Interviewer: How does a minibinder satisfy exposed strand backbones, hydrophobic patches and scattered charges all at once? That is the problem this site on an AAA domain-containing protein poses.

The target: MPGTPTAFDELLRETLPRRPYVIVCDEAQQYRRENFEFLRKLWDTCDPKPAIVFVGGREAYETLESDPALASRIYIRLEILAMTEDEVLKAVPDSHPVWRGVDEALLKRVDDQYALGSFRKWVRVTKHVLKGMEYFKADKVDDRVVGWALKRC

The starting binder: QPPPIIVIRNRDDDGGGDEDDYKNPIYRALKRWKIRRALIEKLEEMKRRGDPNAAVIDTLLEALRRL

In silico complex, binder last:
Amino acid sequence: MPGTPTAFDELLRETLPRRPYVIVCDEAQQYRRENFEFLRKLWDTCDPKPAIVFVGGREAYETLESDPALASRIYIRLEILAMTEDEVLKAVPDSHPVWRGVDEALLKRVDDQYALGSFRKWVRVTKHVLKGMEYFKADKVDDRVVGWALKRC
Amino acid sequence: QPPPIIVIRNRDDDGGGDEDDYKNPIYRALKRWKIRRALIEKLEEMKRRGDPNAAVIDTLLEALRRL
């Protein structure tokens, strides 16, 4: 169900008194206009008011901007791009155990040759790395596994 | 002052990719990491520039550190 009330489940499950809450509405490109209107009305009635973070692509962004009632309430508009190399080195080892303890040079190689900070490309190469580790019966990601995986991206 | 509405455009979401992408745990971990970092950096920059809503910024920073 697009625009699920799941975001409000996180808020309603918080039992901590008077703590600031952030409601994250991820994949907002899947929301319809009535879902945005529901969230706005609920937000207007909350006390204390939570911060609401909408995350989505071009379509979601354009829908929010086309509604003056929503657009007038937007405090921060932010665009995120691909991860930088430094961000890759920090984020990728935490995204899947297969990358933990892997030499930074190997991470840089994958990023430079294929992923270029893209979340989707890092997912794709990780799937091939896992298959390569099975194929070679490797205990750890090495240059051979990386080369094998990159040929299949 | 009420906490604000924040809109984040993630360029990886622009193309309306495969629905399985957004459910993938690796994708979600990387996206969450990048969003949290980018928003914290933006808020700290706004604070350094003397944004008049410093209390709102501090509230958001506190909440983001819990995510």
């Amino acid at each position: 169900m697009p625009g699920t009330p799941t975001a409000f489940d996180e808020l309603l499950r918080e039992t901590l008194p008077r703590r600031p809450y952030v409601i994250v509405c991820d994949e907002a490109q899947q929301y319809r206009r009535e879902n945005f209107e529901f969230l706005r009305k609920l937000w207007d009635t909350c006390d204390p008011k939570p911060a609401i973070v909408f995350v989505g692509g071009r379509e979601a962004y354009e829908t929010l901007e086309s509604d003056p009632a929503l657009a007038s309430r937007i405090y921060i508009r932010l665009e995120i791009l691909a991860m930088t190399e430094d961000e890759v080195l920090k984020a990728v080892p935490d995204s899947h155990p297969v990358w933990r303890g892997v030499d930074e040079a190997l991470l840089k190689r994958v990023d430079d040759q294929y992923a270029l900070g893209s979340f989707r490309k890092w997912v794709r190469v990780t799937k091939h790395v896992l298959k390569g580790m099975e194929y070679f019966k490797a205990d750890k990601v090495d240059d051979r596994v990386v080369g094998w995986a990159l040929k299949r991206c | 002052q009420p906490p604000p509405i924040i809109v984040i455009r993630n360029r990886d979401d622009d193309g309306g990719g495969d629905e399985d992408d957004y459910k993938n745990p690796i994708y979600r971990a990387l996206k969450r990491w990048k969003i949290r970092r980018a928003l914290i950096e933006k808020l700290e920059e706004m604070k350094r520039r003397g944004d008049p809503n410093a209390a709102v910024i501090d509230t958001l920073l506190e909440a983001l550190r819990r995510l």

Designer: It threads a strand between two target strands and lays helices around them. All structures and binding effects here are computed by a model, not measured. Edited residues are the binder's, and those they touch are the target's. Each mutant is compared with the template, the best design so far.

Interviewer: Would I5F change binding?

Designer: I5, on the strand, touches target F54, R73 and I74. The mutant is predicted to bind more strongly and becomes the template. F5 also reaches R40, I52 and L64, so the larger ring probably fills spare room.

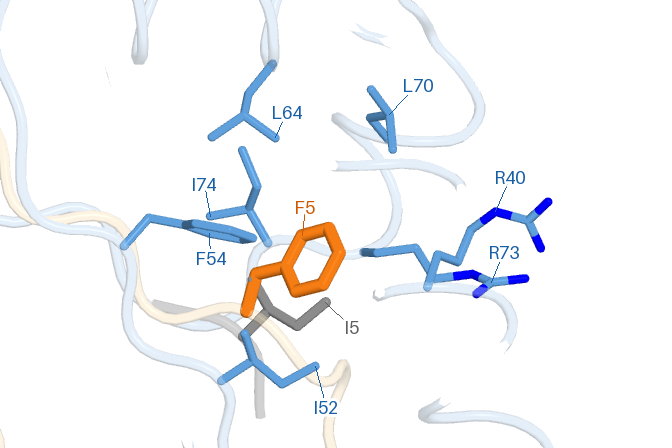
I5F, with the old side chain gray, the new one orange and target residues, including I52 and F54, blue. The close-ups each come from a single predicted structure, whose polar contacts are dashed; the text counts only contacts that most of the models share.

Interviewer: Strand residue I8 touches V53, V55 and I80, while R11 salt-bridges E79. Is I8F/R11N a good idea or a bad one?

Designer: Neither, as predicted binding holds steady, and the template stays. F8 adds L78, while N11 trades the salt bridge for a hydrogen bond. The effects may cancel.

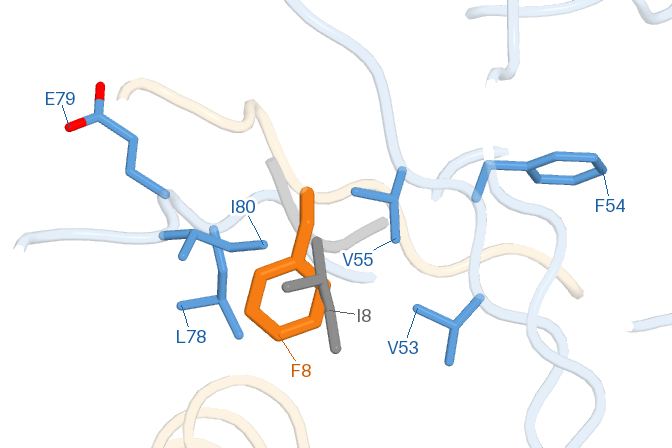
I8F beside target V53, V55, L78 and I80.

Interviewer: Suppose F5I/K34L replaces that ring against F54 and a third-helix lysine paired with E87. What happens?

Designer: Predicted binding decreases. I5 no longer reaches R40, I52 or target L64, and L34 keeps its packing but cannot form the salt bridge. Either loss could matter.

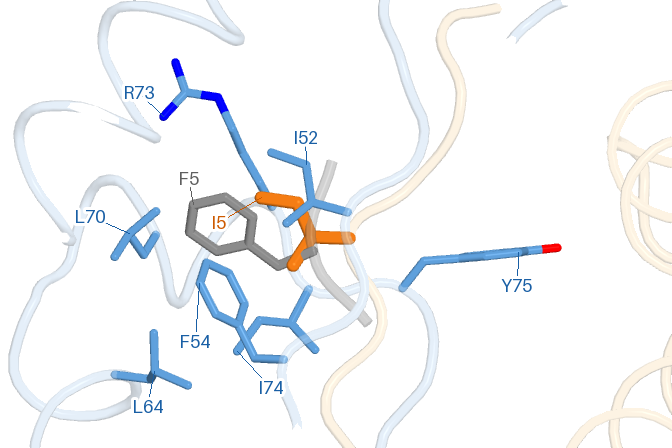
F5I beside target I52, F54 and R73.

Interviewer: I8 lies against V53 and V55, and first-helix D12 hydrogen-bonds to the backbone of F119 and R120. Is I8V/D12E a worse binder?

Designer: No, it is predicted to bind better, and both edits carry forward. V8 keeps the strand pairing and touches L78 and I80. E12 adds a hydrogen bond to S118. Its longer reach may help, though neither edit is isolated.

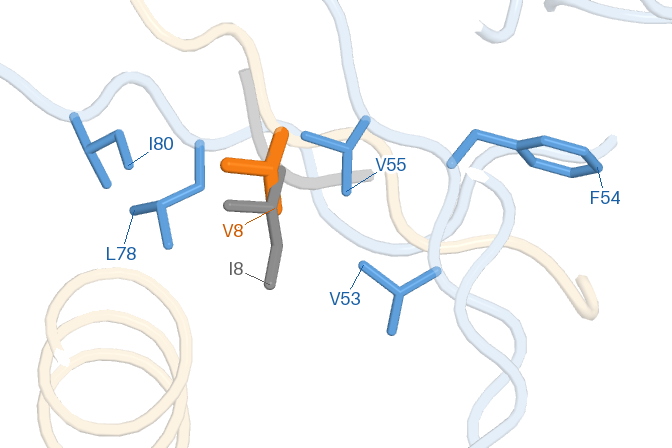
I8V beside target V53, V55, L78 and I80.

Interviewer: Could R9M/D13E tighten the hold?

Designer: Strand residue R9 touches G57, R58 and Y61, and D13 touches G56. The modelled hold stays similar. M9 preserves those contacts and adds E79, suggesting the charge is dispensable, while E13 remains near the like-charged D26.

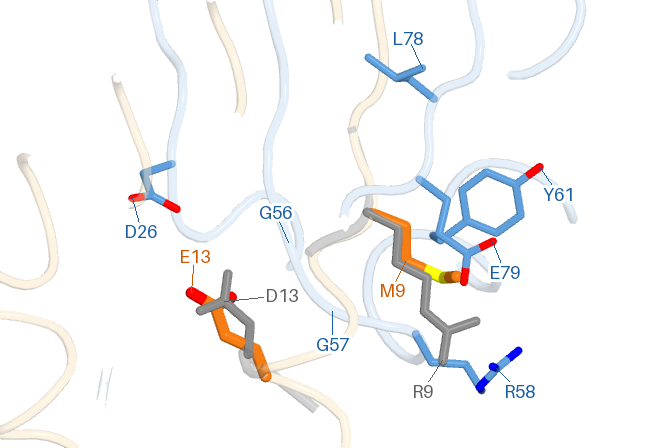
R9M/D13E beside target D26, R58 and Y61.

Interviewer: Y22 and V56, in the second and fourth helices, make no lasting target contact. Would Y22R/V56Y make a difference?

Designer: Yes, computed binding is stronger, and this becomes the template. R22 salt-bridges E27, despite lying near R120. Y56 rests against W43, K49 and Y75, hydrogen-bonding to W43 and the P50 backbone. Either newly engaged position could account for the gain.

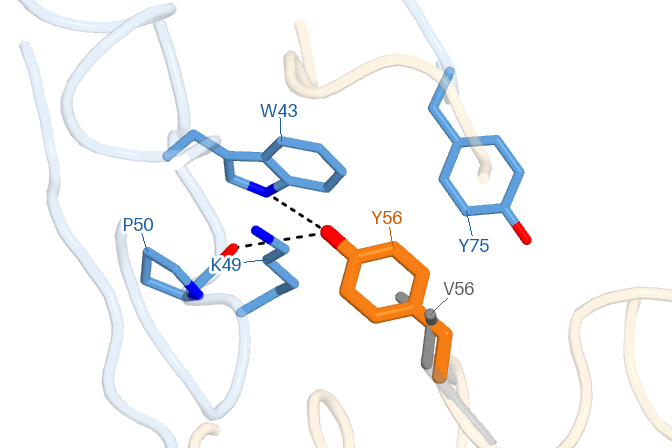
V56Y beside target W43, K49, P50 and Y75.

Interviewer: F5 now reaches target F36 and L39, and R9 still lies along R58. Is F5I/R9V good or bad for binding?

Designer: Bad, with a drop in predicted affinity. I5 loses F36, L39, R40 and I52, and V9 loses R58. Both replacements seem too short for those contacts.

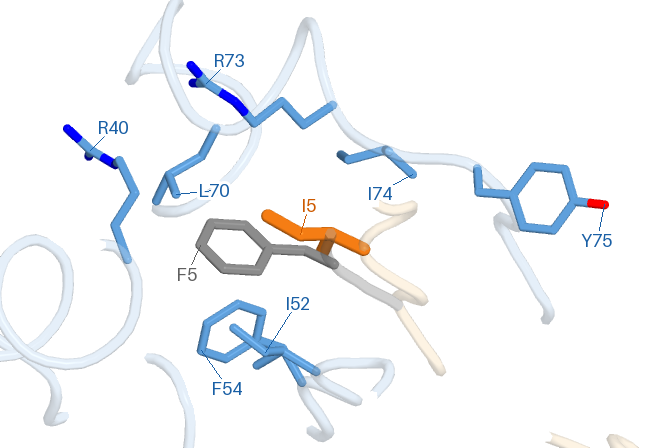
F5I beside target R40, I52 and F54.

Interviewer: What happens with F5I/R66I, changing the same ring and a fourth-helix arginine touching R19 and P20?

Designer: Expected binding decreases. I66 removes a positive charge near R19 but makes no lasting contact. Losing the ring again is a likely contributor.

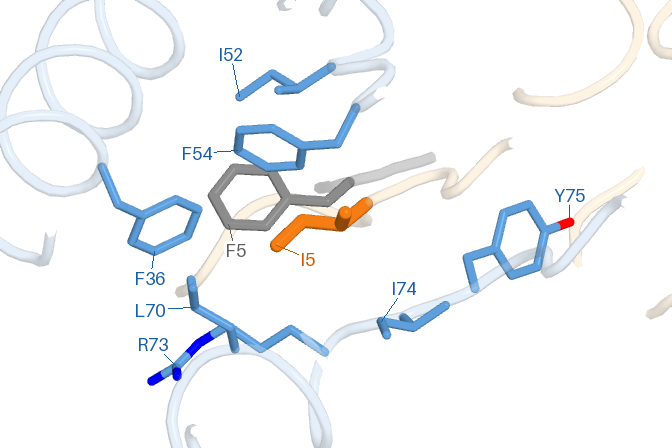
F5I beside target F36, I52 and F54.

Interviewer: Is F5L/D21N/A38L worse than the template?

Designer: Besides the ring, it changes D21, which salt-bridges R120, and A38, which grazes L78 and I80. Yes, it is predicted to bind worse. L38 meets I80, but L5 misses target F36 and L39, and neutral N21 loses the bridge. Those losses probably dominate.

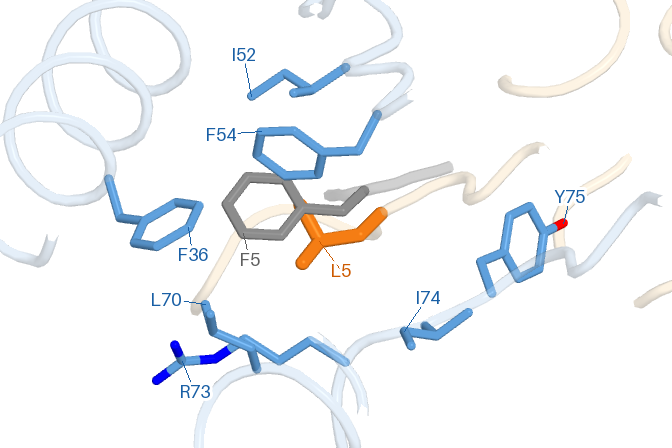
F5L beside target F36, I52 and F54.

Interviewer: Third-helix L30 touches M83, A91, V92, S95 and F119, and T59 touches P20. Could L30E/T59V grip more tightly?

Designer: No, the predicted grip is similar. V59 retains P20, while E30 retains only M83 and F119. The contacts don't explain why this is tolerated.

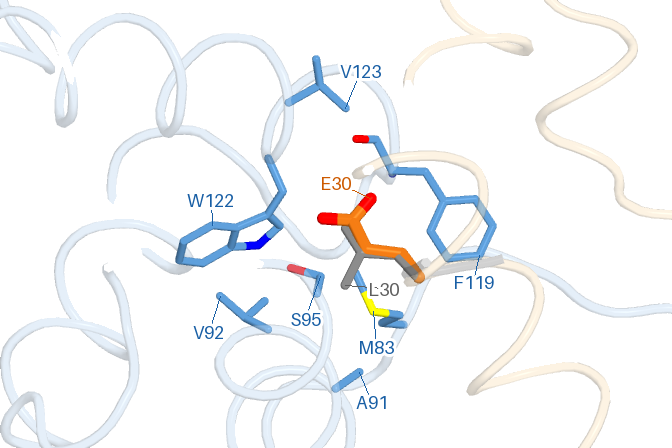
L30E beside target M83, V92 and F119.

Interviewer: Would R11A/L30K alter binding, replacing E79's partner and that same leucine?

Designer: Yes, modelled binding is weaker. A11 loses the salt bridge, and K30 touches only F119. Both positions tolerate other replacements, so the cause may be losing E79 contact altogether, or lysine's poor fit.

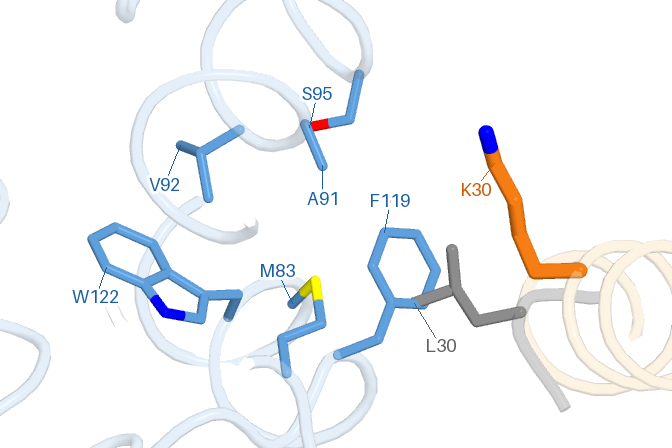
L30K beside target M83, V92 and F119.

Interviewer: And is L30V/L43E a good idea? L30 occupies the M83 patch, and L43, further along its helix, touches I76.

Designer: No, predicted binding drops. V30 keeps only M83 and F119, and E43 loses I76. Since glutamate at position 30 sheds the same contacts without evident cost, L43E is suspect, though not isolated.

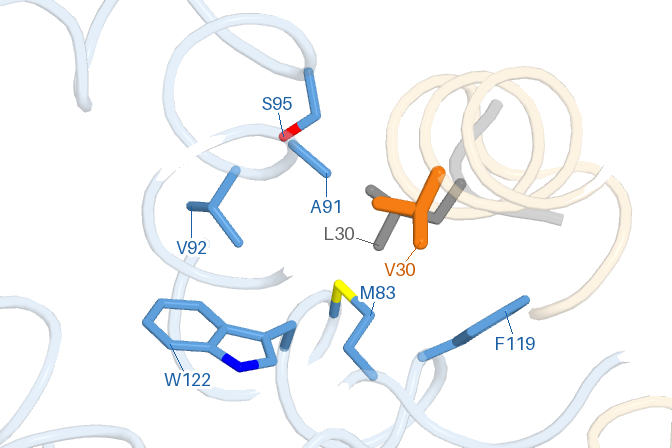
L30V beside target M83, A91 and F119.

Interviewer: R9 touches G57, R58 and Y61, N10 touches G56 and I80, and loop residue N24 touches V123. What does R9I/N10D/N24I do?

Designer: Computed binding decreases. D10 and I24 keep their predecessors' contacts, but I9 loses G57 and R58, and binder E12 loses contacts with F119. Poorer packing or another charge in an acidic stretch may be responsible.

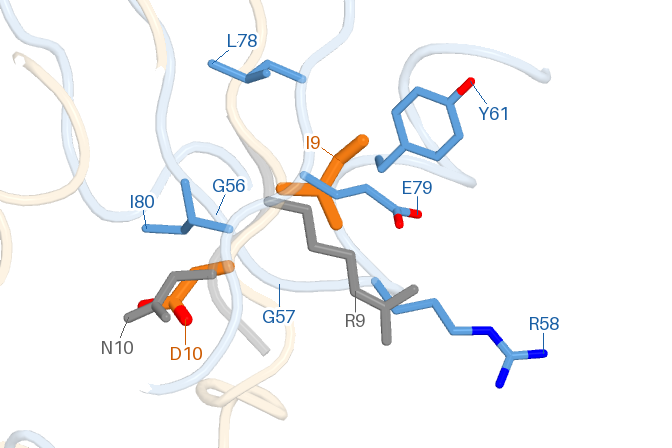
R9I/N10D beside target G56, R58, Y61 and I80.

Interviewer: Loop residue P4 touches W43 and R73, while G15 only brushes R120. Is P4N/G15A a worse binder?

Designer: Yes, by prediction. N4 adds hydrogen bonds to R73 and A15 changes little, so these contacts don't explain it. Proline's rigidity may matter.

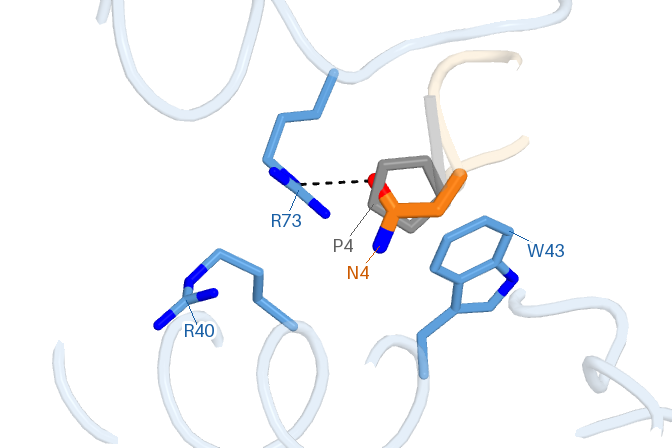
P4N beside target R40, W43 and R73.

Interviewer: Could P3R/F5Q hold more tightly? P3 lies along R73, I74 and Y75, just ahead of the ring on F54.

Designer: No, the predicted hold is looser. R3 adds a hydrogen bond to the I74 backbone, but Q5 packs against only F54 and R73. A polar amide probably suits this largely hydrophobic pocket poorly.

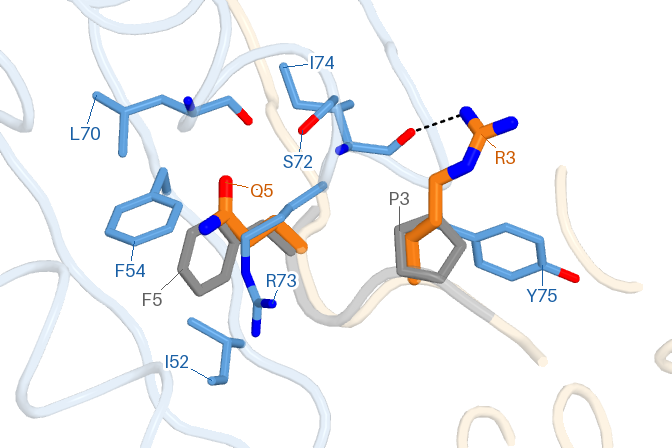
P3R/F5Q beside target F54, R73 and I74.

Interviewer: In the helices, I26 touches H96, V123 and T126, and A63 touches P20 and Y21. Would I26S/A63L bind differently?

Designer: Essentially no differently, the model predicts. S26 exchanges packing for a hydrogen bond to the S95 backbone, and L63 touches Y21 and V22. The trades may balance.

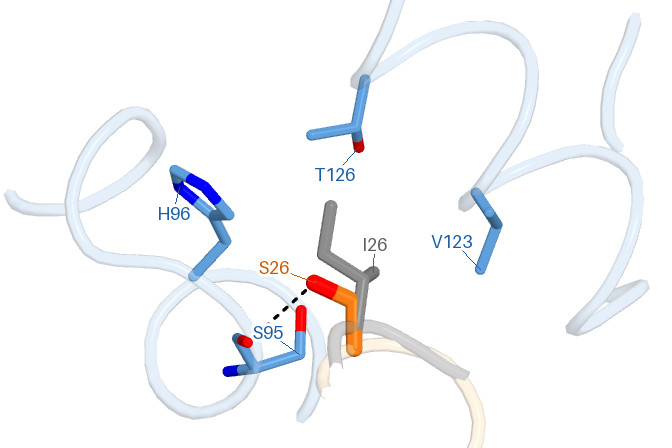
I26S beside target S95, H96, V123 and T126.

Interviewer: Is N10A/L60Y/L64I good or bad for binding?

Designer: N10 touches G56 and I80, while the binder's fourth-helix L60 and L64 touch A51 and V22 respectively. Predicted affinity rises, so all three edits are kept. A10 preserves its contacts, and I64 shifts to A51. Y60 hydrogen-bonds to W43 and spreads across K49, P50, A51 and Y75, a plausible but unisolated source of the gain.

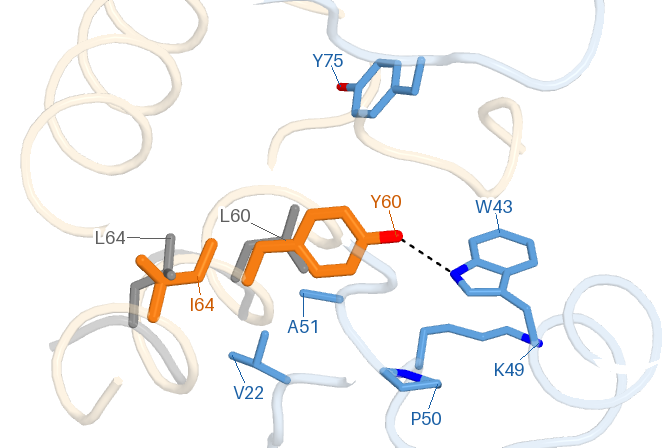
L60Y/L64I beside target V22, W43, A51 and Y75.

Interviewer: What happens if L30F enlarges the leucine facing M83 and F119?

Designer: Predicted binding stays put, and so does the template. F30 keeps leucine's contacts and adds W122, so extra bulk apparently offers little here.

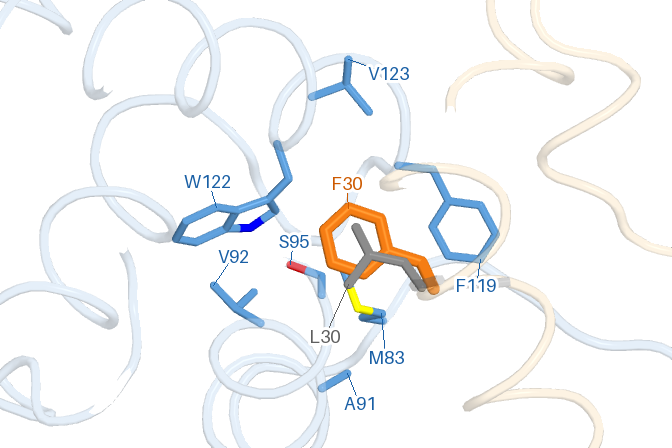
L30F beside target M83, F119 and W122.

Interviewer: Which design is best overall?

Designer: The one with I5F/I8V/N10A/D12E/Y22R/V56Y/L60Y/L64I. It has a confidently modelled interface and is predicted to bind far better than the start.

Its sequence: QPPPFIVVRAREDDGGGDEDDRKNPIYRALKRWKIRRALIEKLEEMKRRGDPNAAYIDTYLEAIRRL

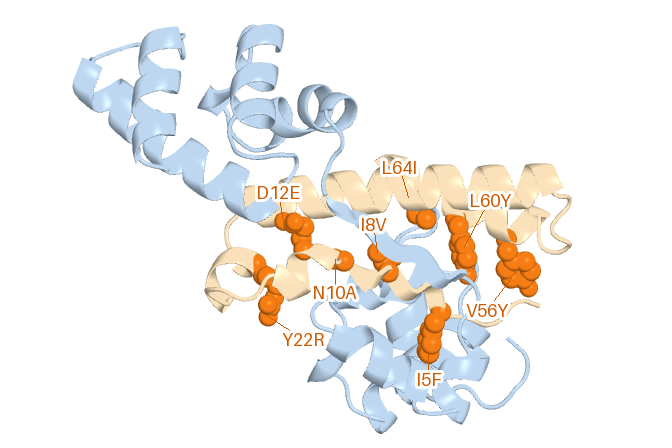
The final complex, with the target pale blue, the binder pale orange and changed side chains as orange spheres.

Interviewer: What does this target want from a binder?

Designer: The predictions favor a strand paired along both edges through binder positions 5 to 10, anchored by phenylalanine at 5, the only gain isolated to one edit. Small side chains suffice at 8 and 10. In combinations, they favor glutamate at 12 reaching target S118, arginine at 22 facing E27, and tyrosines at 56 and 60 around W43. Position 30 gains nothing from a ring.

They argue against aliphatic or polar replacements at 5. Less certainly, since those edits come bundled, they also disfavor losing proline at 4, putting a charge at 43, or giving up the binder's polar contacts with target E79, E87 and R120.